# An antibody Fv against Wolbachia BolA

The target was the stress-induced morphogen BolA from an unclassified Wolbachia: MVIVIHELGEIIRQLFSDADIKINDLAGDDSHYYLKITSKHFLEKTKIEQYRIAYKALEGQSIHALQLETST

The starting Fv, numbered sequentially along each chain: VH: EVQLVESGGGLVQPGGSLRLSCVASGLTFRYYESSWVRQAPGKGLEWVSAITGVRGYTYYSDSVKGRFTISRDSSMNTLYLQMDSLRVEDTAVYFCARPPEDPRTVDYRSDDRFHYWGQGTLVTVSS VL: QSVVTQPPSVSAAPGQKVTISCSGGSFLRDSPYVSWYQQLPGTAPKLLIYDNNKRPSGIPDRFSGSKSGTSATLDITGLQTGDEADYYCGTIDNSKNTVVFGGGTKLTVL

In silico complex, binder last:
């Protein structure tokens, strides 16, 4: 049920092929992640729209806690 | 101690096939992207292919796409390159390469993916 | 032809400094990170610099890197005869999820 950090990275890379991606396992527990995505997909979008795009991309993955940062 | 050891190179005619192997010790191909890089005699480095460590997504240079297939066998801790429809311009030393281990961080676009290198195996494609 | 270019050769005396360039115009400007590799004669490449300016463990601080706009550089100070090698820059082609190397620079220590 818990996604490993490397699998999460591979999924995001497939969906945001242009992106700079950084992921940290905040607690070392494979459950609580910091995720930063820098992508052109976020150009001219509000922060709420950027978060919606990112969360939609992670739909169906078992992530218990995510600290998300989006950027252009 | 980390080691990557390539094998399977040799002399082959144009249109032929070879399968290269890279066996790892002191590290695993599981979880981490692994790559093949080649170097023609007297020439520079050319990236060939990569495979991701969990989902097994594959990437190829345009020069080999459709002819080469990268794969791995995690139970044998081995990376493969199946080379079909070989051409004279595929003549090179083939290296496998791997990033350092980092169980707590993923930083894609970080440029340390070729941290560990094998010693290479020579493929010669000649009539 | 590589989308990033390096001078084919550079030379300097022991103890001196050399700079090796890696130029790629807008391609390099759009790529966030450049790496550098040393290849001694008859050996596999060795990572010297990653993420523009970081050194892996075991690489002495007389090797340094930088990236500015359309180019990146590798600086080698206090040249030693053992530094005689080929040097390659590398970067990612974001549009293709592929890796691009420069053509290489032969360093001769005279």
């Amino acid at each position: 049920m818990v996604i490993v950090i490397h699998e999460l990275g591979e999924i995001i890379r497939q969906l945001f092929s242009d992106a700079d991606i950084k992921i940290n396992d905040l607690a070392g527990d494979d459950s609580h992640y910091y995720l930063k995505i820098t992508s052109k997909h976020f150009l001219e979008k509000t922060k709420i729209e950027q978060y919606r795009i990112a969360y939609k991309a992670l739909e169906g993955q078992s992530i218990h806690a995510l600290q998300l940062e989006t950027s252009t | 101690e980390v080691q990557l050891v390539e094998s399977g190179g040799g002399l082959v005619q144009p249109g032929g096939s070879l399968r290269l192997s890279c066996v790892a010790s002191g590290l695993t191909f599981r979880y981490y992207e692994s790559s093949w890089v080649r170097q023609a005699p007297g020439k520079g480095l050319e990236w060939v292919s990569a495979i991701t460590g969990v989902r097994g997504y594959t990437y190829y240079s345009d020069s080999v796409k459709g002819r080469f297939t990268i794969s791995r066998d995690s139970s044998m801790n081995t990376l493969y390159l199946q080379m079909d429809s070989l051409r004279v311009e595929d003549t090179a030393v083939y290296f496998c390469a791997r990033p350092p281990e980092d169980p707590r961080t993923v930083d894609y676009r970080s440029d340390d993916r070729f941290h560990y290198w094998g010693q290479g195996t020579l493929v010669t494609v000649s009539s | 032809q590589s989308v990033v270019t390096q001078p084919p050769s550079v030379s300097a005396a022991p103890g001196q400094k050399v700079t090796i360039s890696c130029s790629g115009g807008s391609f390099l400007r759009d790529s966030p990170y450049v790496s550098w590799y040393q290849q001694l004669p008859g050996t596999a490449p060795k990572l010297l610099i990653y993420d523009n300016n970081k050194r892996p463990s075991g690489i002495p601080d007389r090797f340094s890197g930088s990236k500015s706009g359309t180019s990146a550089t590798l600086d080698i100070t206090g040249l030693q005869t053992g530094d005689e090698a080929d040097y390659y820059c590398g970067t990612i082609d974001n549009s293709k999820n592929t890796v691009v190397f420069g053509g290489g620079t032969k360093l001769t220590v005279l």

All structures and binding effects here were computed, so read them as predictions rather than measurements.

## The target's exposed strand and its flanks

The first variant put arginine in place of light Ser31, a CDR-L1 residue with no stable contact to the target. Computed binding went up, and this became the current lead. The arginine formed a salt bridge with target Asp20, probably because its long, positive side chain could reach an acid that serine could not.

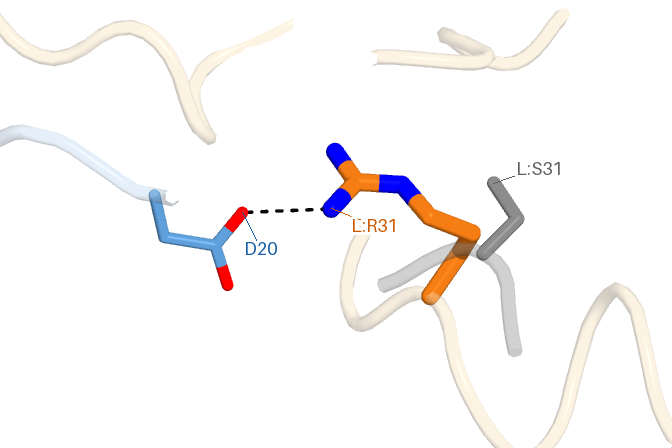
Arginine in place of light Ser31 beside target Asp20, with the old side chain gray, the new one orange and the target blue. Dashes in these pictures mark polar contacts in a single prediction; the text goes by what most predictions agree on, which may be fewer bonds.

Next came tyrosine in place of heavy Val106 in CDR-H3. The valine had rested against target Ile5, His6 and Ile23, pairing its backbone with that of Ile23. Computed binding held about level, so the lead stood. Tyrosine kept those contacts and added target Gly9 and Ile21, but heavy Tyr108 lost its contact with Gly9 and a hydrogen bond to the target Glu10 backbone. The two rings may have competed for space.

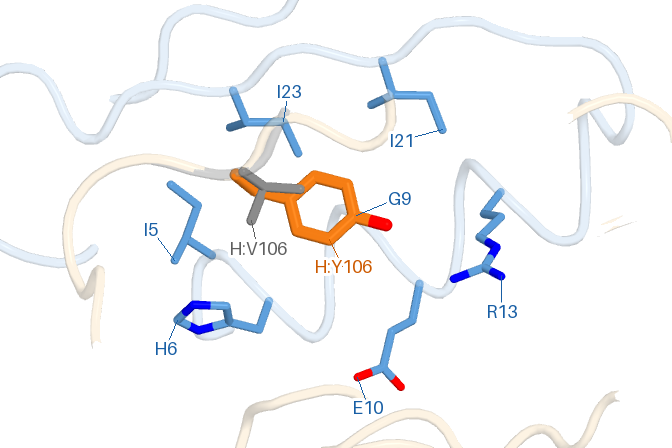
Tyrosine in place of heavy Val106, among target Ile5, His6, Gly9, Ile21 and Ile23.

Isoleucine in place of heavy Asp102 was combined with asparagine in place of heavy Asp107. The former aspartate had made a backbone hydrogen bond to target His6, and the latter had lain against target Lys22. The modelled interface deteriorated sharply, and the Fv could not be placed reliably. Removing both acids may have disturbed the shape or charge balance of CDR-H3, though neither edit could be blamed alone.

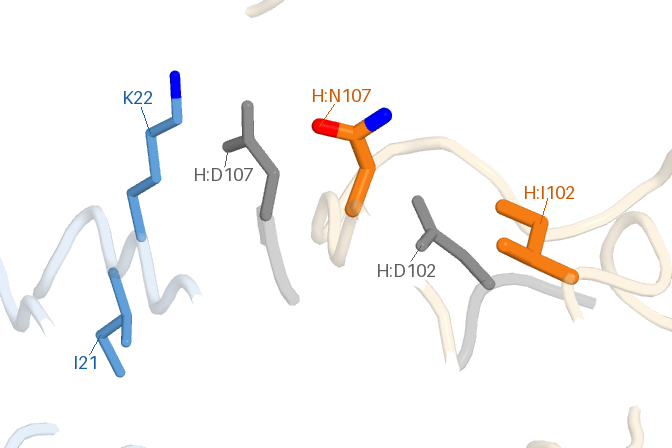
Isoleucine in place of heavy Asp102 and asparagine in place of heavy Asp107, overlaid on the earlier pose with target Ile21 and Lys22.

Another variant had glutamine in place of heavy Arg113, which sat near the like-charged target Arg13, and serine in place of light Arg31, the partner of target Asp20. Computed binding went down, with no dependable pose. Giving up the salt bridge was a plausible cause, since that edit reversed the earlier gain, but the glutamine's share was not isolated.

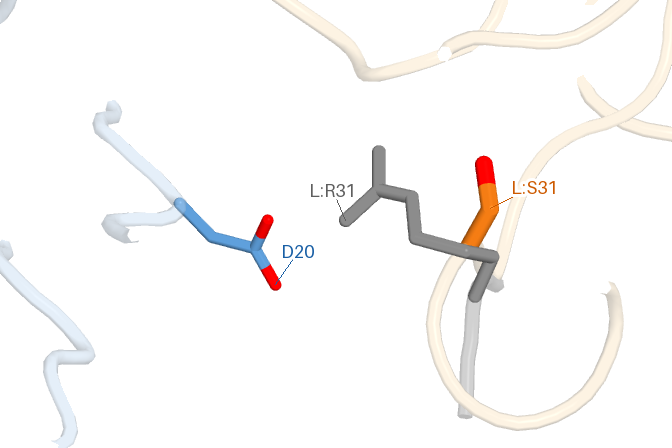
Serine in place of light Arg31, overlaid on the earlier pose with target Asp20.

## Across the helix and the adjoining loop

In CDR-H2, alanine in place of heavy Gly53 came with histidine in place of heavy Tyr59. The glycine backbone had hydrogen-bonded to target Glu10, while the tyrosine had leaned on target Arg13 and hydrogen-bonded to Gln14. The modelled interface deteriorated. Alanine kept the backbone bond, but histidine found no lasting contact. Heavy Tyr31 and Tyr32 left target His6 as heavy Phe29 moved against it, and heavy Val54 stopped packing against target Glu10. Histidine's shorter reach or alanine's added methyl could have shifted the fit along the helix.

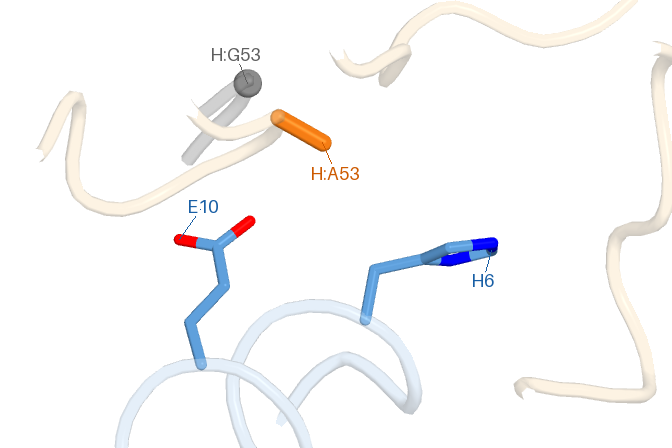
Alanine in place of heavy Gly53, near target His6 and Glu10.

Leucine in place of heavy Arg55 was then paired with asparagine in place of heavy Tyr108. The arginine had covered target Glu7, Glu10 and Ile11, with a salt bridge to Glu7 and a backbone bond to Glu10. The tyrosine had contacted target Gly9, Arg13 and Ile21 and bonded to the backbones of Glu10 and Ile21. Computed binding went up, and both edits entered the current lead.

Leucine preserved the arginine's contacts apart from the salt bridge. Asparagine kept the backbone pairing with target Ile21, lay against Asp20 and Ile21, and hydrogen-bonded to the backbones of Ala19 and Ile21, while heavy Asp107 lost touch with target Lys22. A small amide is well suited to exposed backbone and may have secured the strand edge, but either edit could have supplied the gain.

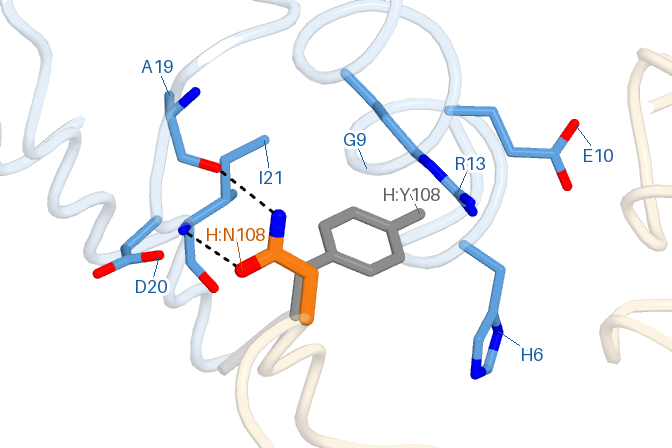
Asparagine in place of heavy Tyr108, with target Gly9, Arg13, Ala19, Asp20 and Ile21.

CDR-L3 received arginine in place of light Asn94, which had hydrogen-bonded to target Asp20. This sent computed binding down. The arginine only grazed target Ser17, Ala19 and Asp20, so a well-placed short bond had apparently been traded for a poorly placed charge. Heavy Thr105 gained a hydrogen bond to target Asn24 and heavy Arg113 no longer sat close to target Arg13, but these changes did not make up the loss.

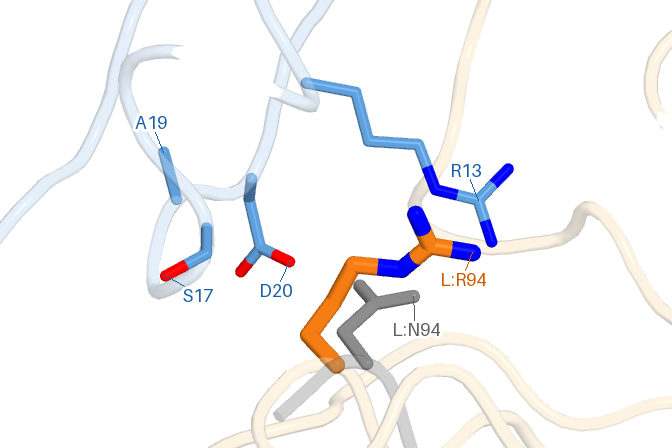
Arginine in place of light Asn94, near target Arg13, Ser17, Ala19 and Asp20.

## Around target His6 and Arg13

Leucine in place of heavy Tyr31 replaced a CDR-H1 ring that had touched target Val4 and His6. Computed binding was essentially unchanged, and the tyrosine stayed. Leucine reached only His6, suggesting that the Val4 contact contributed little.

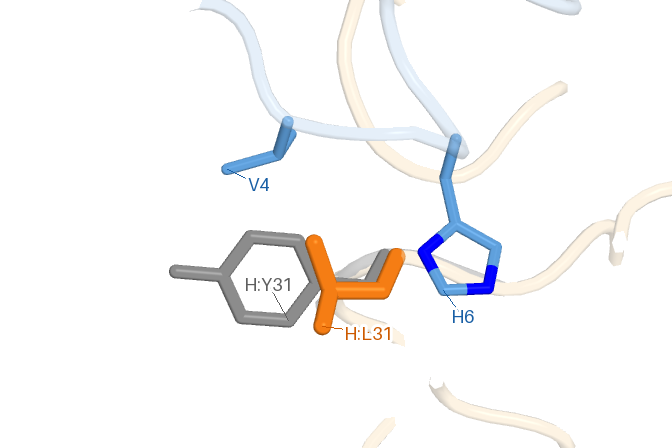
Leucine in place of heavy Tyr31, beside target Val4 and His6.

The following variant carried asparagine in place of heavy Asp102, whose backbone bonded to target His6, and glutamine in place of heavy Arg113, the neighbor of target Arg13. The modelled interface fared about the same, and neither edit was kept. Asparagine retained the backbone bond, while glutamine made no persistent contact. Removing the like-charge pairing seemed to offer little, unless the edits offset each other.

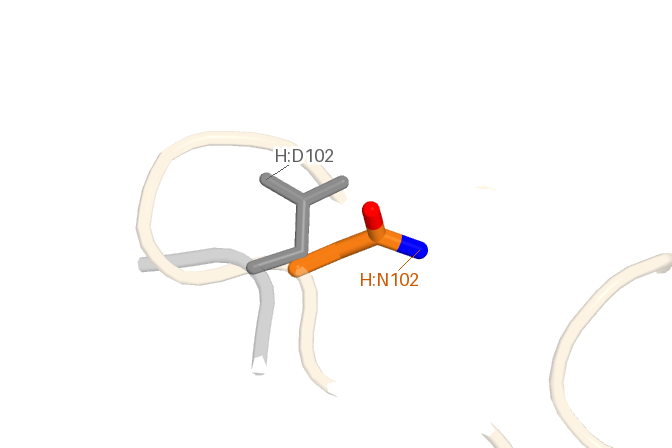
Asparagine in place of heavy Asp102, with no target residue near enough to draw.

Glycine in place of heavy Asp102 was tried with isoleucine in place of heavy Val106. These positions had supplied, respectively, the backbone bond to target His6 and the packing against target Ile5, His6 and Ile23. Computed binding went down. Isoleucine reproduced valine's contacts, but glycine lost its bond. Heavy Tyr32 also left His6, and heavy Arg104 lost its side-chain bonds to the target Asp25 and Leu26 backbone, although heavy Thr105 settled against target Asn24. Flexible glycine may have loosened the loop, but its effect was not separated from isoleucine's.

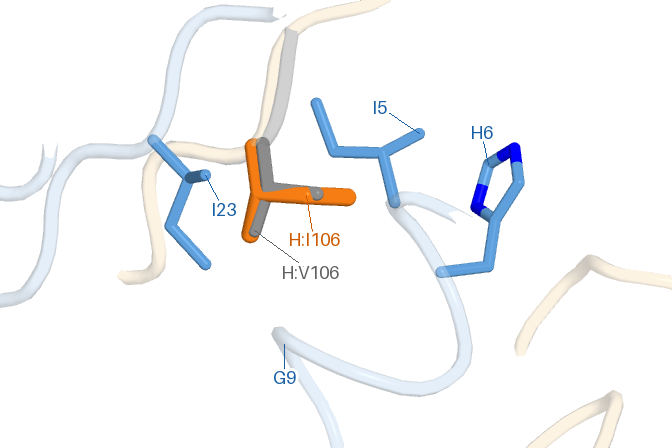
Isoleucine in place of heavy Val106, among target Ile5, His6, Gly9 and Ile23.

Glycine in place of heavy Glu33 accompanied serine in place of heavy Thr52. The glutamate had formed a salt bridge with target Arg13, and the threonine had both touched and hydrogen-bonded to target Glu10. Computed binding went down steeply, leaving no trustworthy pose. The lost salt bridge was the likelier cause, since serine retains a hydroxyl, though neither edit was tested alone.

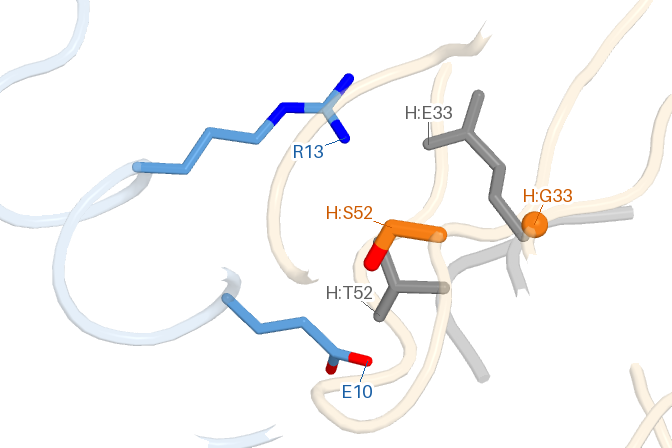
Glycine in place of heavy Glu33 and serine in place of heavy Thr52, overlaid on the earlier pose with target Glu10 and Arg13.

## CDR-H3 between strand and helix

Alanine went in place of heavy Arg104, which had paired backbones with target Asp25, bonded through its side chain to the Asp25 and Leu26 backbone, and touched Gly28. The modelled interface deteriorated. Only the backbone pairing survived, implying that the long hydrogen-bond donor had helped fasten the end of the strand.

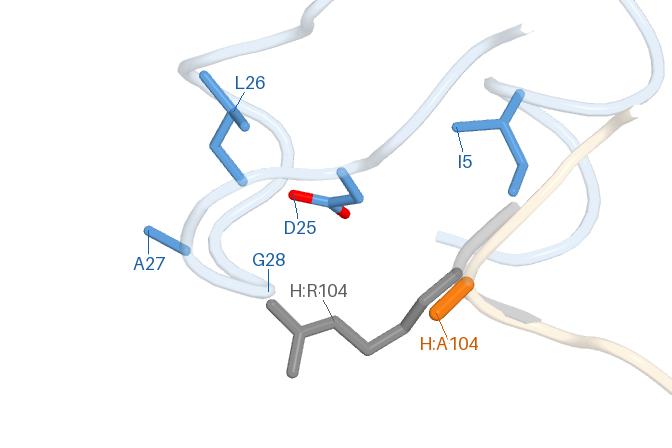
Alanine in place of heavy Arg104, near target Asp25, Leu26, Ala27 and Gly28.

Tryptophan in place of heavy Arg113 again changed the positive residue near target Arg13. Computed binding went down by a large margin, and no reliable pose emerged. Because glutamine had been tolerated here in one pairing, the ring's bulk seemed a likelier problem than the missing charge.

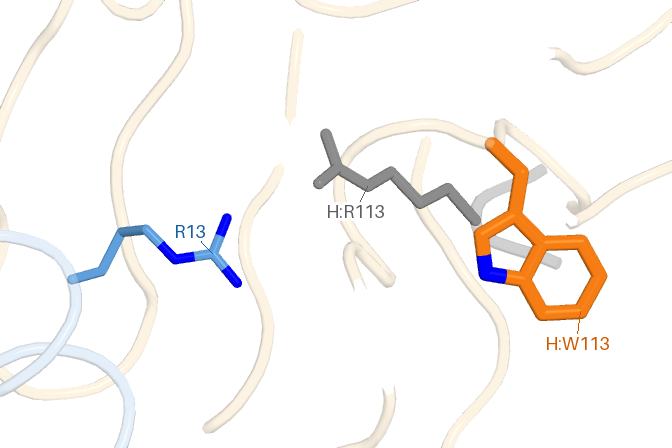
Tryptophan in place of heavy Arg113, beside target Arg13.

Glycine in place of heavy Thr105 removed a side chain that had only brushed target Ile5, His6, Ile23 and Asn24. The modelled interface deteriorated greatly. Glycine still skimmed most of these residues, but heavy Asp102 lost its bond to target His6, and heavy Arg104 lost its side-chain bonds to target Asp25 and Leu26. Heavy Tyr31 gained a backbone bond to target His6. The branched threonine had probably held the loop in shape for its neighbors.

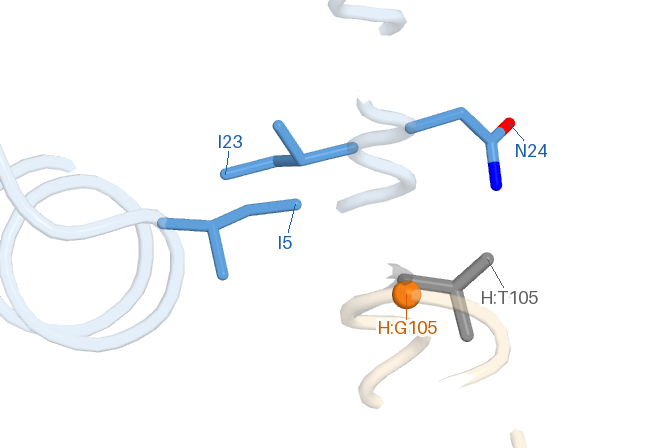
Glycine in place of heavy Thr105, near target Ile5, Ile23 and Asn24.

Glutamate was put in place of heavy Asn108, which had bonded to the target Ala19 and Ile21 backbone and rested against Asp20 and Ile21. Computed binding went far down, and the pose became uncertain. Glutamate's carboxylate cannot donate hydrogen bonds as an amide does, and it may also have been repelled by target Asp20.

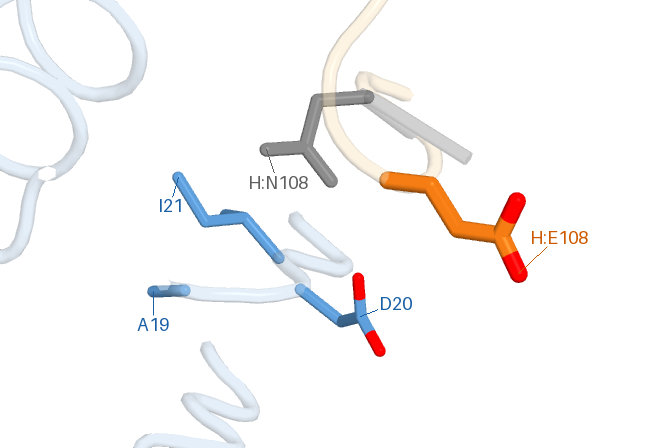
Glutamate in place of heavy Asn108, with target Ala19, Asp20 and Ile21.

Tryptophan in place of heavy Val106 revisited the residue lying against target Ile5, His6 and Ile23. The modelled interface improved, making this the current lead. Tryptophan kept that packing and the backbone pairing with Ile23 while extending to target Gly9, Arg13 and Ile21. Light Asn94 gained a bond to the target Ala19 backbone, whereas heavy Tyr59 and light Asn97 lost their contacts with target Arg13. The broad ring likely filled the space between helix and strand. Tyrosine had brought no gain here, but it had been tested beside heavy Tyr108, and the smaller Asn108 may have left more room.

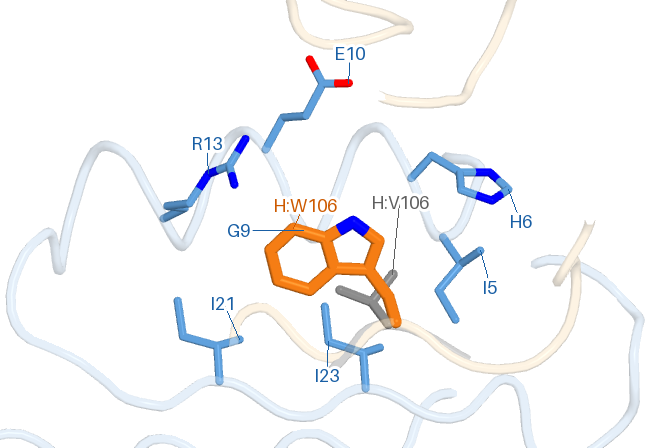
Tryptophan in place of heavy Val106, among target Ile5, His6, Gly9, Arg13, Ile21 and Ile23.

## The whole interface

The best design overall carried light Arg31 with heavy Leu55, Trp106 and Asn108: VH: EVQLVESGGGLVQPGGSLRLSCVASGLTFRYYESSWVRQAPGKGLEWVSAITGVLGYTYYSDSVKGRFTISRDSSMNTLYLQMDSLRVEDTAVYFCARPPEDPRTWDNRSDDRFHYWGQGTLVTVSS VL: QSVVTQPPSVSAAPGQKVTISCSGGSFLRDRPYVSWYQQLPGTAPKLLIYDNNKRPSGIPDRFSGSKSGTSATLDITGLQTGDEADYYCGTIDNSKNTVVFGGGTKLTVL

Its computed binding was far above that of the starting Fv, and its interface was predicted with moderate confidence.

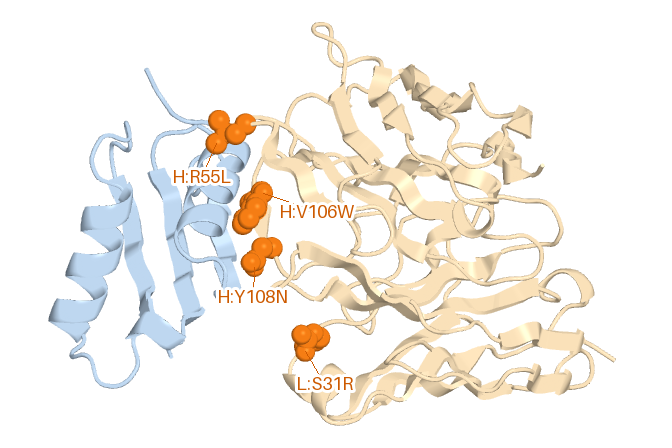
The final complex, with the target pale blue, the Fv pale orange and side chains that differ from the start as orange spheres.

The predictions favored a binder that held the target's helix and strand together. Along the strand, heavy positions 104, 106 and 108 paired their backbones with target Asp25, Ile23 and Ile21. The preferred side chains were a long donor at 104, a large aromatic at 106 and a small neutral amide at 108, apparently supported by heavy Thr105 and by aspartate or asparagine at heavy 102.

On the helix, the favored design kept an acid at heavy 33 for target Arg13, tyrosine at heavy 59 for target Gln14, and hydrogen bonds from heavy 52 through 55 to target Glu10. Leucine sufficed at heavy 31 and 55. Arginine at light 31 helped computed binding, although the salt bridge to target Asp20 came from heavy Arg109 in the final model, and light 94 did better with asparagine than arginine.

The predictions argued against glycine at heavy 105 and possibly 102, an acid at heavy 108, a bulky ring at heavy 113, and trimming the side chain at heavy 104.